# Side-chain swaps in a minibinder against a DUF1491 family protein

Target, a DUF1491 family protein from Alphaproteobacteria: MRLKSSIWVSAYLRRCQSEGVFGAVSRRGAEEAGAVFVKVVLPDRTAMLYAPAPQTAYDDDRPFERVFAPVSAEPQPESAVDERLAREIRFDPDIWIVETEDRAGRHFLDLAKTG

Starting minibinder, 93 residues: GEEAVERLRELIRSDEEPSEEEIAFVARFLLRNPKIEAEEGLEGIVIDVQRYPSVSLEQALRALRLLRRWAAKSSEEEKEAFFARLEELARRQ

This is the structural model for those sequences.
Amino acid sequence: MRLKSSIWVSAYLRRCQSEGVFGAVSRRGAEEAGAVFVKVVLPDRTAMLYAPAPQTAYDDDRPFERVFAPVSAEPQPESAVDERLAREIRFDPDIWIVETEDRAGRHFLDLAKTG
Amino acid sequence: GEEAVERLRELIRSDEEPSEEEIAFVARFLLRNPKIEAEEGLEGIVIDVQRYPSVSLEQALRALRLLRRWAAKSSEEEKEAFFARLEELARRQ
Repeated sequence: MRLKSSIWVSAYLRRCQSEGVFGAVSRRGAEEAGAVFVKVVLPDRTAMLYAPAPQTAYDDDRPFERVFAPVSAEPQPESAVDERLAREIRFDPDIWIVETEDRAGRHFLDLAKTG
Repeated sequence: GEEAVERLRELIRSDEEPSEEEIAFVARFLLRNPKIEAEEGLEGIVIDVQRYPSVSLEQALRALRLLRRWAAKSSEEEKEAFFARLEELARRQ
């Protein structure tokens, strides 16, 4: 069974803190099942955005409940990421947004296989 | 104290780029008030540095920018409730 979104987010932020990566909830979503988006901010005012991966991206060898995919291949201007997130909120007001900041772009997420 | 919260309010409401000294103030504020929540439930923010050994200027600036973004989308009533809660917590420490 999947963890509640609130508990997953809390645990994720604890992991970031243990690795020395700043993180915060920039928008709370629905406690139990709100989708989680993770924005990783880079020093040059760019960011990577990680969205929940499609159901078909699950890997039998992965024990964790949540799998993510980057929405772009390269970092984008932070303003563009924020505009994309604003659109996501309009379509689903239950989403969580977690923001982290790391010079190397470390994210500690389970990523969907691309190939 | 109340003076620190009022200074934070001014920084959050300002459109100006903060000085290094203002960012250092935010870092010290976060260390003394290590968990800041704007609202419980949906659409709030949470900044929690309880487990941080220190708060860098970069981290403090990011926190201030998050607070400014939250404030820009929030009503005056929501902002006043947030600052009143911070003042209450500071008195009880």

The site centred on the target's F22 and the strand running from G23 to R28, with R14 and Q17 on a nearby helix and an acidic patch of E78, E99 and E101. The binder met the G23–R28 strand with its strand 2 and the preceding loop, while its helix 3 lay across F22 and the acidic patch. All structures and binding outcomes here were computed, not measured.

## Helix 3 and the paired strands

Introducing R62P and R65L together made predicted binding far weaker than in the starting design. In helix 3, the binder's R62 had rested against target F22 and V41 and formed salt bridges with E78, E99 and E101, while its R65 sat near target R45. The mutant could not be placed reliably on the target. Proline may have disrupted the helix, though the effects of the two swaps could not be separated.

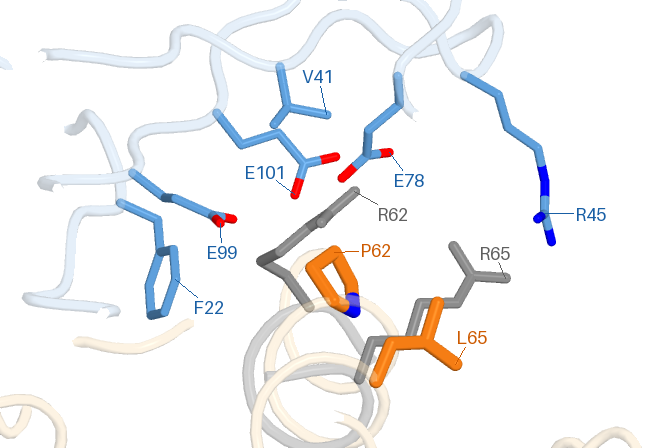
R62P and R65L laid onto the earlier pose, with old side chains in gray, new ones in orange, and target F22, V41, R45, E78, E99 and E101 in blue. Dashes in these pictures mark polar contacts in a single prediction; only those that persist from model to model count as bonds in the text.

Checked in silico, E40F with V46E looked like a large downgrade. The binder's loop residue E40 had only grazed target R28, whereas V46 in strand 2 had shared a backbone hydrogen bond with target V25 and packed against it. No dependable complex emerged. A charge at that nonpolar contact was a plausible cause, but E40F may have contributed.

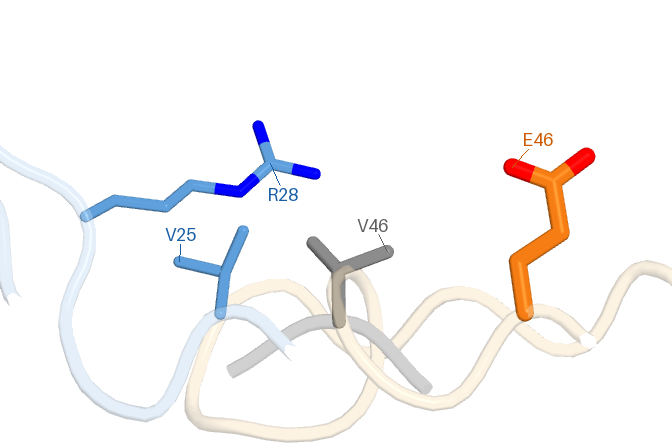
V46E laid onto the earlier pose, beside target V25 and R28.

All told, the V46N mutant was predicted to bind far more weakly. Its position on the target was uncertain, even though asparagine can make the same backbone hydrogen bond. The valine side chain therefore seemed to matter: being branched and nonpolar, it favors a strand and suits target V25 better than asparagine or glutamate would.

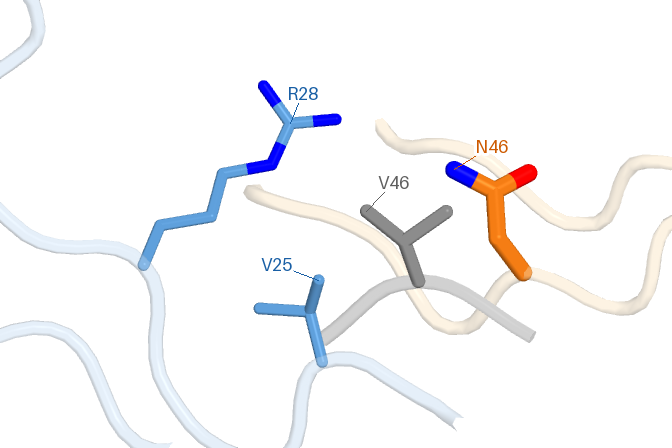
V46N superimposed on the earlier pose, with target V25 and R28.

With R65D, the computed verdict was a severe impairment. The binder's R65 had been close to the like-charged target R45, so an acid might have seemed a better match, yet the mutant had no well-defined binding mode. That contact did not explain the loss. Repulsion from the target's acidic patch or aspartate's poor fit in helices might have been responsible.

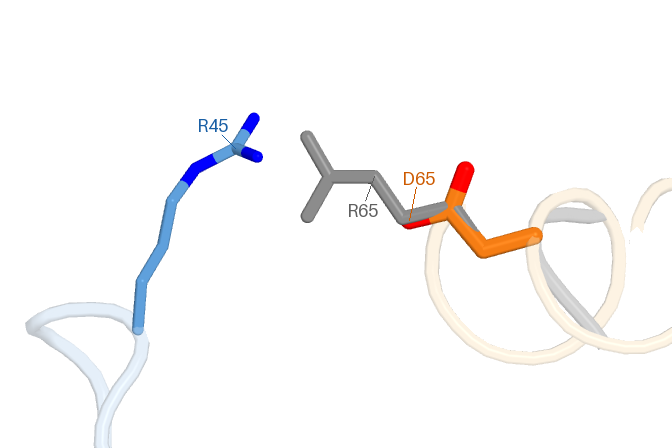
R65D laid onto the earlier pose, next to target R45.

## The loops, strands and helix around the site

Pairing L42W with I45Q came out as a major downgrade in silico. Both lay in the binder loop before strand 2, where L42 had leaned on target G29 and I45 had brushed V25 and S26. The mutant gave no trustworthy placement. Tryptophan's bulk, glutamine's polarity or both could have unsettled the loop.

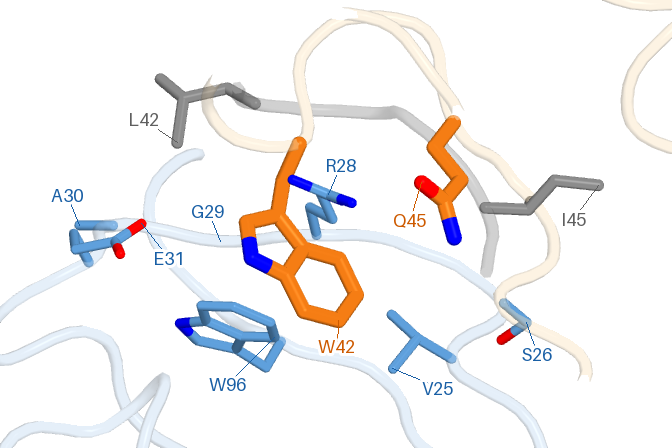
L42W and I45Q laid onto the earlier pose, among target residues including V25, S26, R28 and G29.

The R62G mutant was expected to bind more weakly. Glycine removed the helix 3 side chain that had reached target F22, V41 and the acidic patch, and the complex became uncertain. Lost packing and a more flexible helix were both reasonable explanations, since glycine, like proline, is a poor helix former.

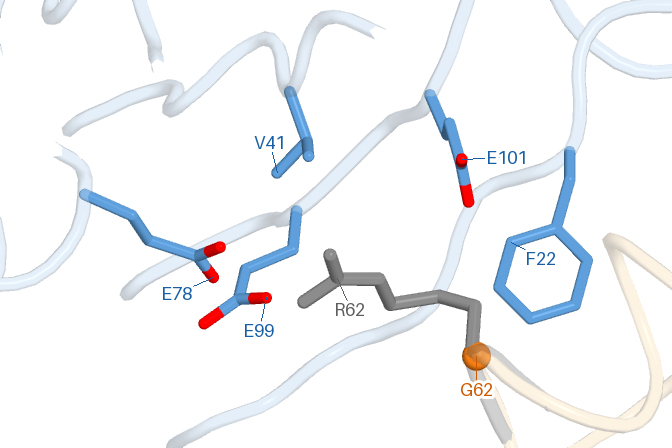
R62G on the earlier pose, with target F22, V41, E78, E99 and E101.

Introducing D48E impaired predicted binding. The binder's D48, in strand 2, had made no lasting contact with the target, and the mutant could not be positioned with any certainty. The contacts left this result unexplained.

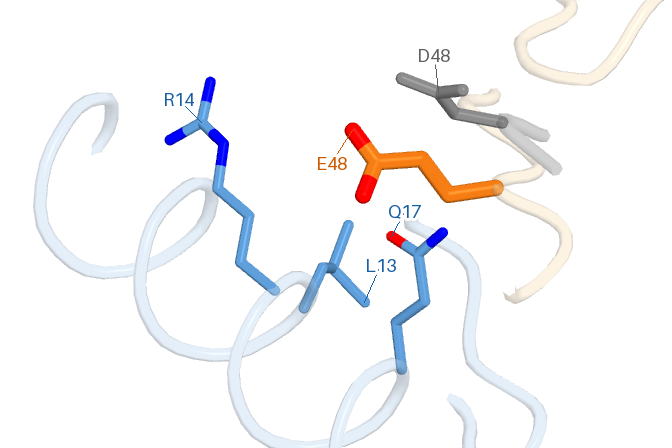
D48E near target L13, R14 and Q17.

On a computational check, E37G looked like a downgrade. In strand 1, the binder's E37 had formed a salt bridge with target R28, and no clear docking arrangement replaced the old one. Losing the charge pair probably hurt, and glycine may also have loosened the strand.

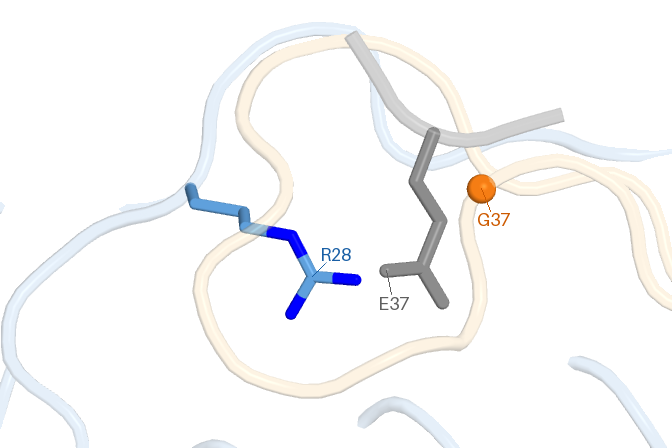
E37G beside target R28.

Overall, the R51P mutant was modelled as a weaker binder. The binder's loop residue R51 had lain against target R14 despite their shared positive charge. With proline, no reliable complex was found, perhaps because its ring restricted the loop's shape. The starting design was still the best design so far.

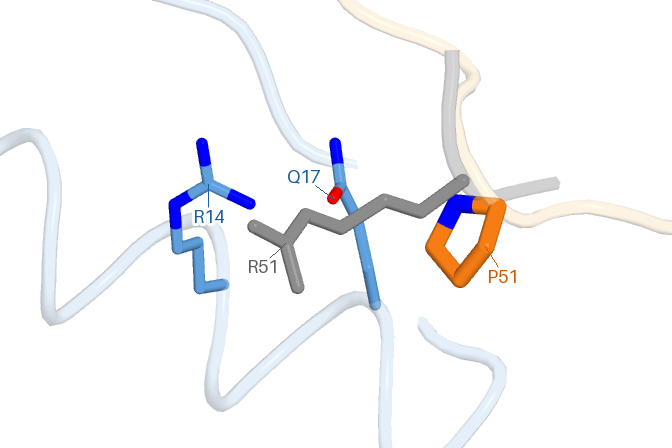
R51P with target R14 and Q17.

## The acidic patch, F22 and S26

When R62A and R69K went in together, predicted binding improved. In helix 3, A62 gave up the arginine's salt bridges and its closeness to the positive target K39, but still touched F22 and E101. The binder's K69 remained near K39, kept the salt bridge to target E99 and added one to E78. Elsewhere on the binder, A63 replaced Q59 against target F22, and R65 gained a salt bridge to target E101.

Alanine may have let the helix settle closer while preserving it better than glycine or proline, but neither swap was tested alone. Both were carried forward in the best design so far.

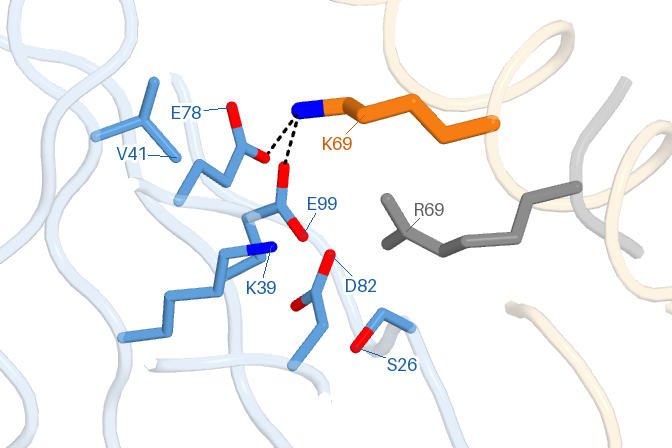
R69K with target S26, K39, V41, E78, D82 and E99.

Checked in silico on that background, I45M looked like an upgrade. The binder's isoleucine had only skimmed target V25 and S26, whereas methionine packed against S26. Its longer, flexible, nonpolar side chain probably reached the strand more easily. Although binder E43 lost its salt bridge to target R27, the swap was kept.

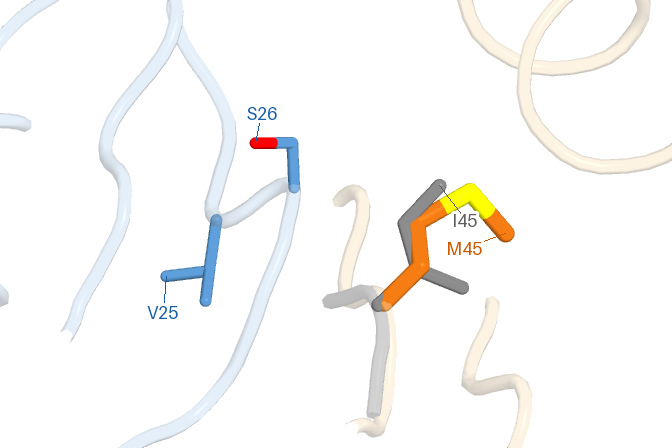
I45M beside target V25 and S26.

All told, adding W70K gave a mutant predicted to bind more strongly. The tryptophan in helix 3 had had no consistent partner on the target, while lysine hydrogen-bonded to both the backbone and the side chain of target S26. These bonds apparently outweighed the loss of a backbone hydrogen bond between binder G44 and target R28. W70K joined R62A, R69K and I45M in the best design so far.

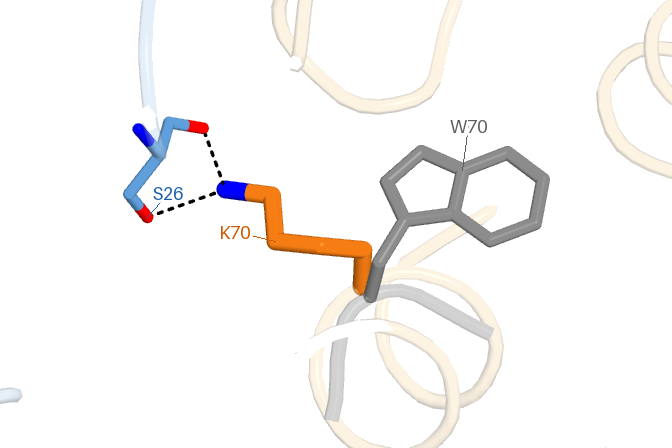
W70K next to target S26.

With E58D and K69L introduced, the predicted verdict was a large impairment relative to that design. The binder's D58 retained the salt bridge that E58 had by then formed with target R103. L69, however, lost the lysine's bridges to target E78 and E99 and found no stable contact, and the binder shifted on the target. This pointed to position 69 as the likelier cause, without clearing E58D.

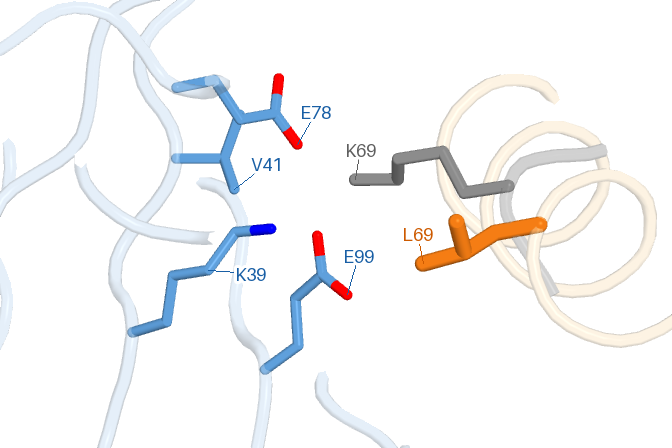
K69L with target K39, V41, E78 and E99.

## The R14 helix and the G23–R28 strand

In silico, R51Y looked like a wash. Tyrosine removed the like-charge pairing with target R14, yet kept both the packing against it and the hydrogen bond from the binder's backbone to target Q17. Taken with R51P, this suggested that loop shape and packing counted for more than charge here. The best design so far retained R51.

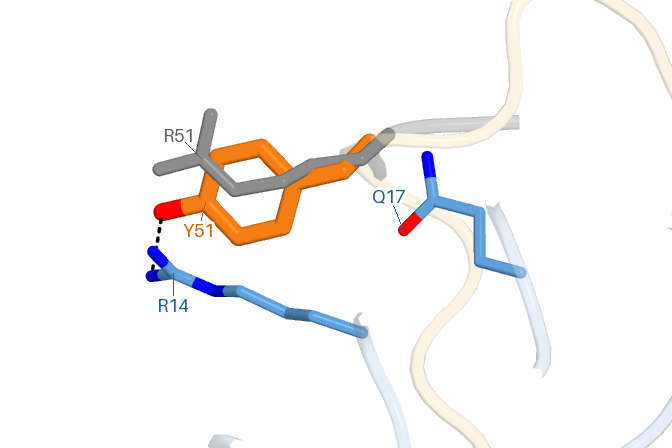
R51Y beside target R14 and Q17.

The mutant combining E43L and A63G was computed to bind far more weakly. The binder's loop residue E43 had lain against target R27 and shared a backbone hydrogen bond with R28, while its A63 had sat on target F22. No convincing bound arrangement remained. The swaps altered separate parts of the interface, and either could have caused the loss.

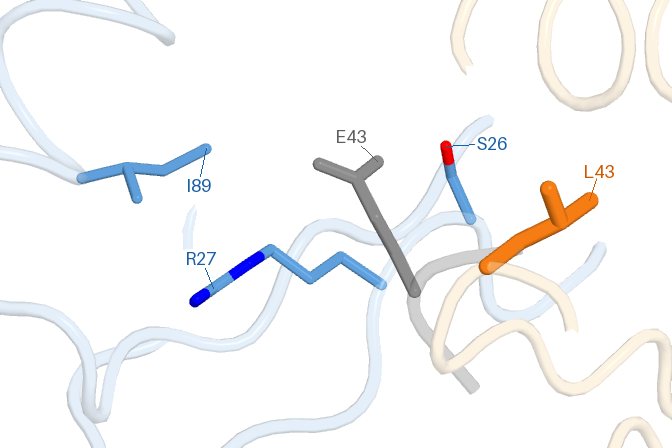
E43L laid onto the earlier pose, with target S26, R27 and I89.

Introducing K70E sharply impaired predicted binding. The binder's lysine had hydrogen-bonded to target S26, but glutamate made only glancing contact there. Glutamate cannot donate such bonds from its charged side chain, and it may also have been repelled by the target's acidic patch.

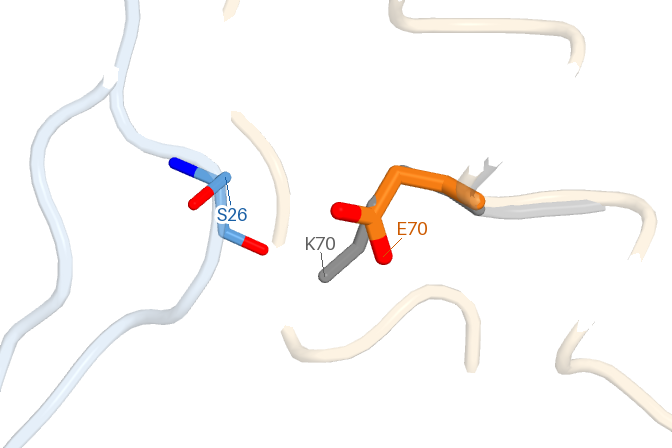
K70E next to target S26.

## The whole interface

The best design overall carried I45M, R62A, R69K and W70K. It was predicted to bind far better than the start, and its interface was modelled with confidence.

Final sequence: GEEAVERLRELIRSDEEPSEEEIAFVARFLLRNPKIEAEEGLEGMVIDVQRYPSVSLEQALAALRLLRKKAAKSSEEEKEAFFARLEELARRQ

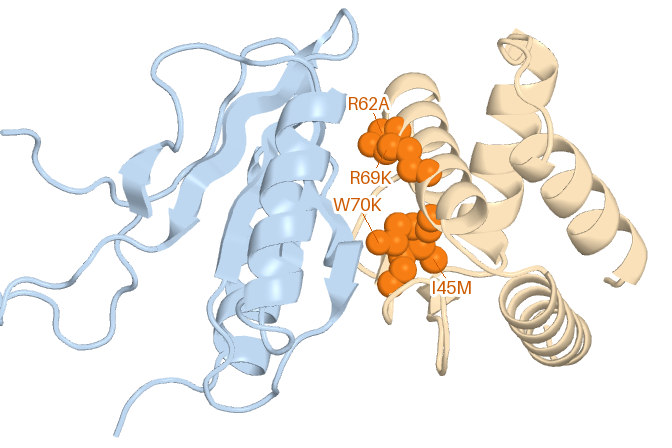
The final complex, with the target in pale blue, the binder in pale orange, and the side chains changed by I45M, R62A, R69K and W70K as orange spheres.

Along the target's strand, the predictions favored backbone pairing through binder positions 43 and 46, with a nonpolar, strand-forming valine at 46 against target V25. They also favored methionine at 45 and an acid at 37 for target R28. Position 51 accepted arginine or tyrosine against target R14, and position 48 preferred aspartate to glutamate for reasons that stayed unclear.

On helix 3, the favored arrangement put alanines at 62 and 63 over target F22, surrounded by complementary polar groups: E58 for target R103, R65 for target E101, K69 for target E78 and E99, and K70 as a hydrogen-bond donor to target S26.

The predictions argued against polar side chains at binder position 46, acids at 65 or 70, glycine at 37 or 62, and proline at 51. On the less direct evidence of paired swaps, they also discouraged proline at 62, glycine at 63, loss of the positive charge at 69, and tryptophan at 42 combined with glutamine at 45.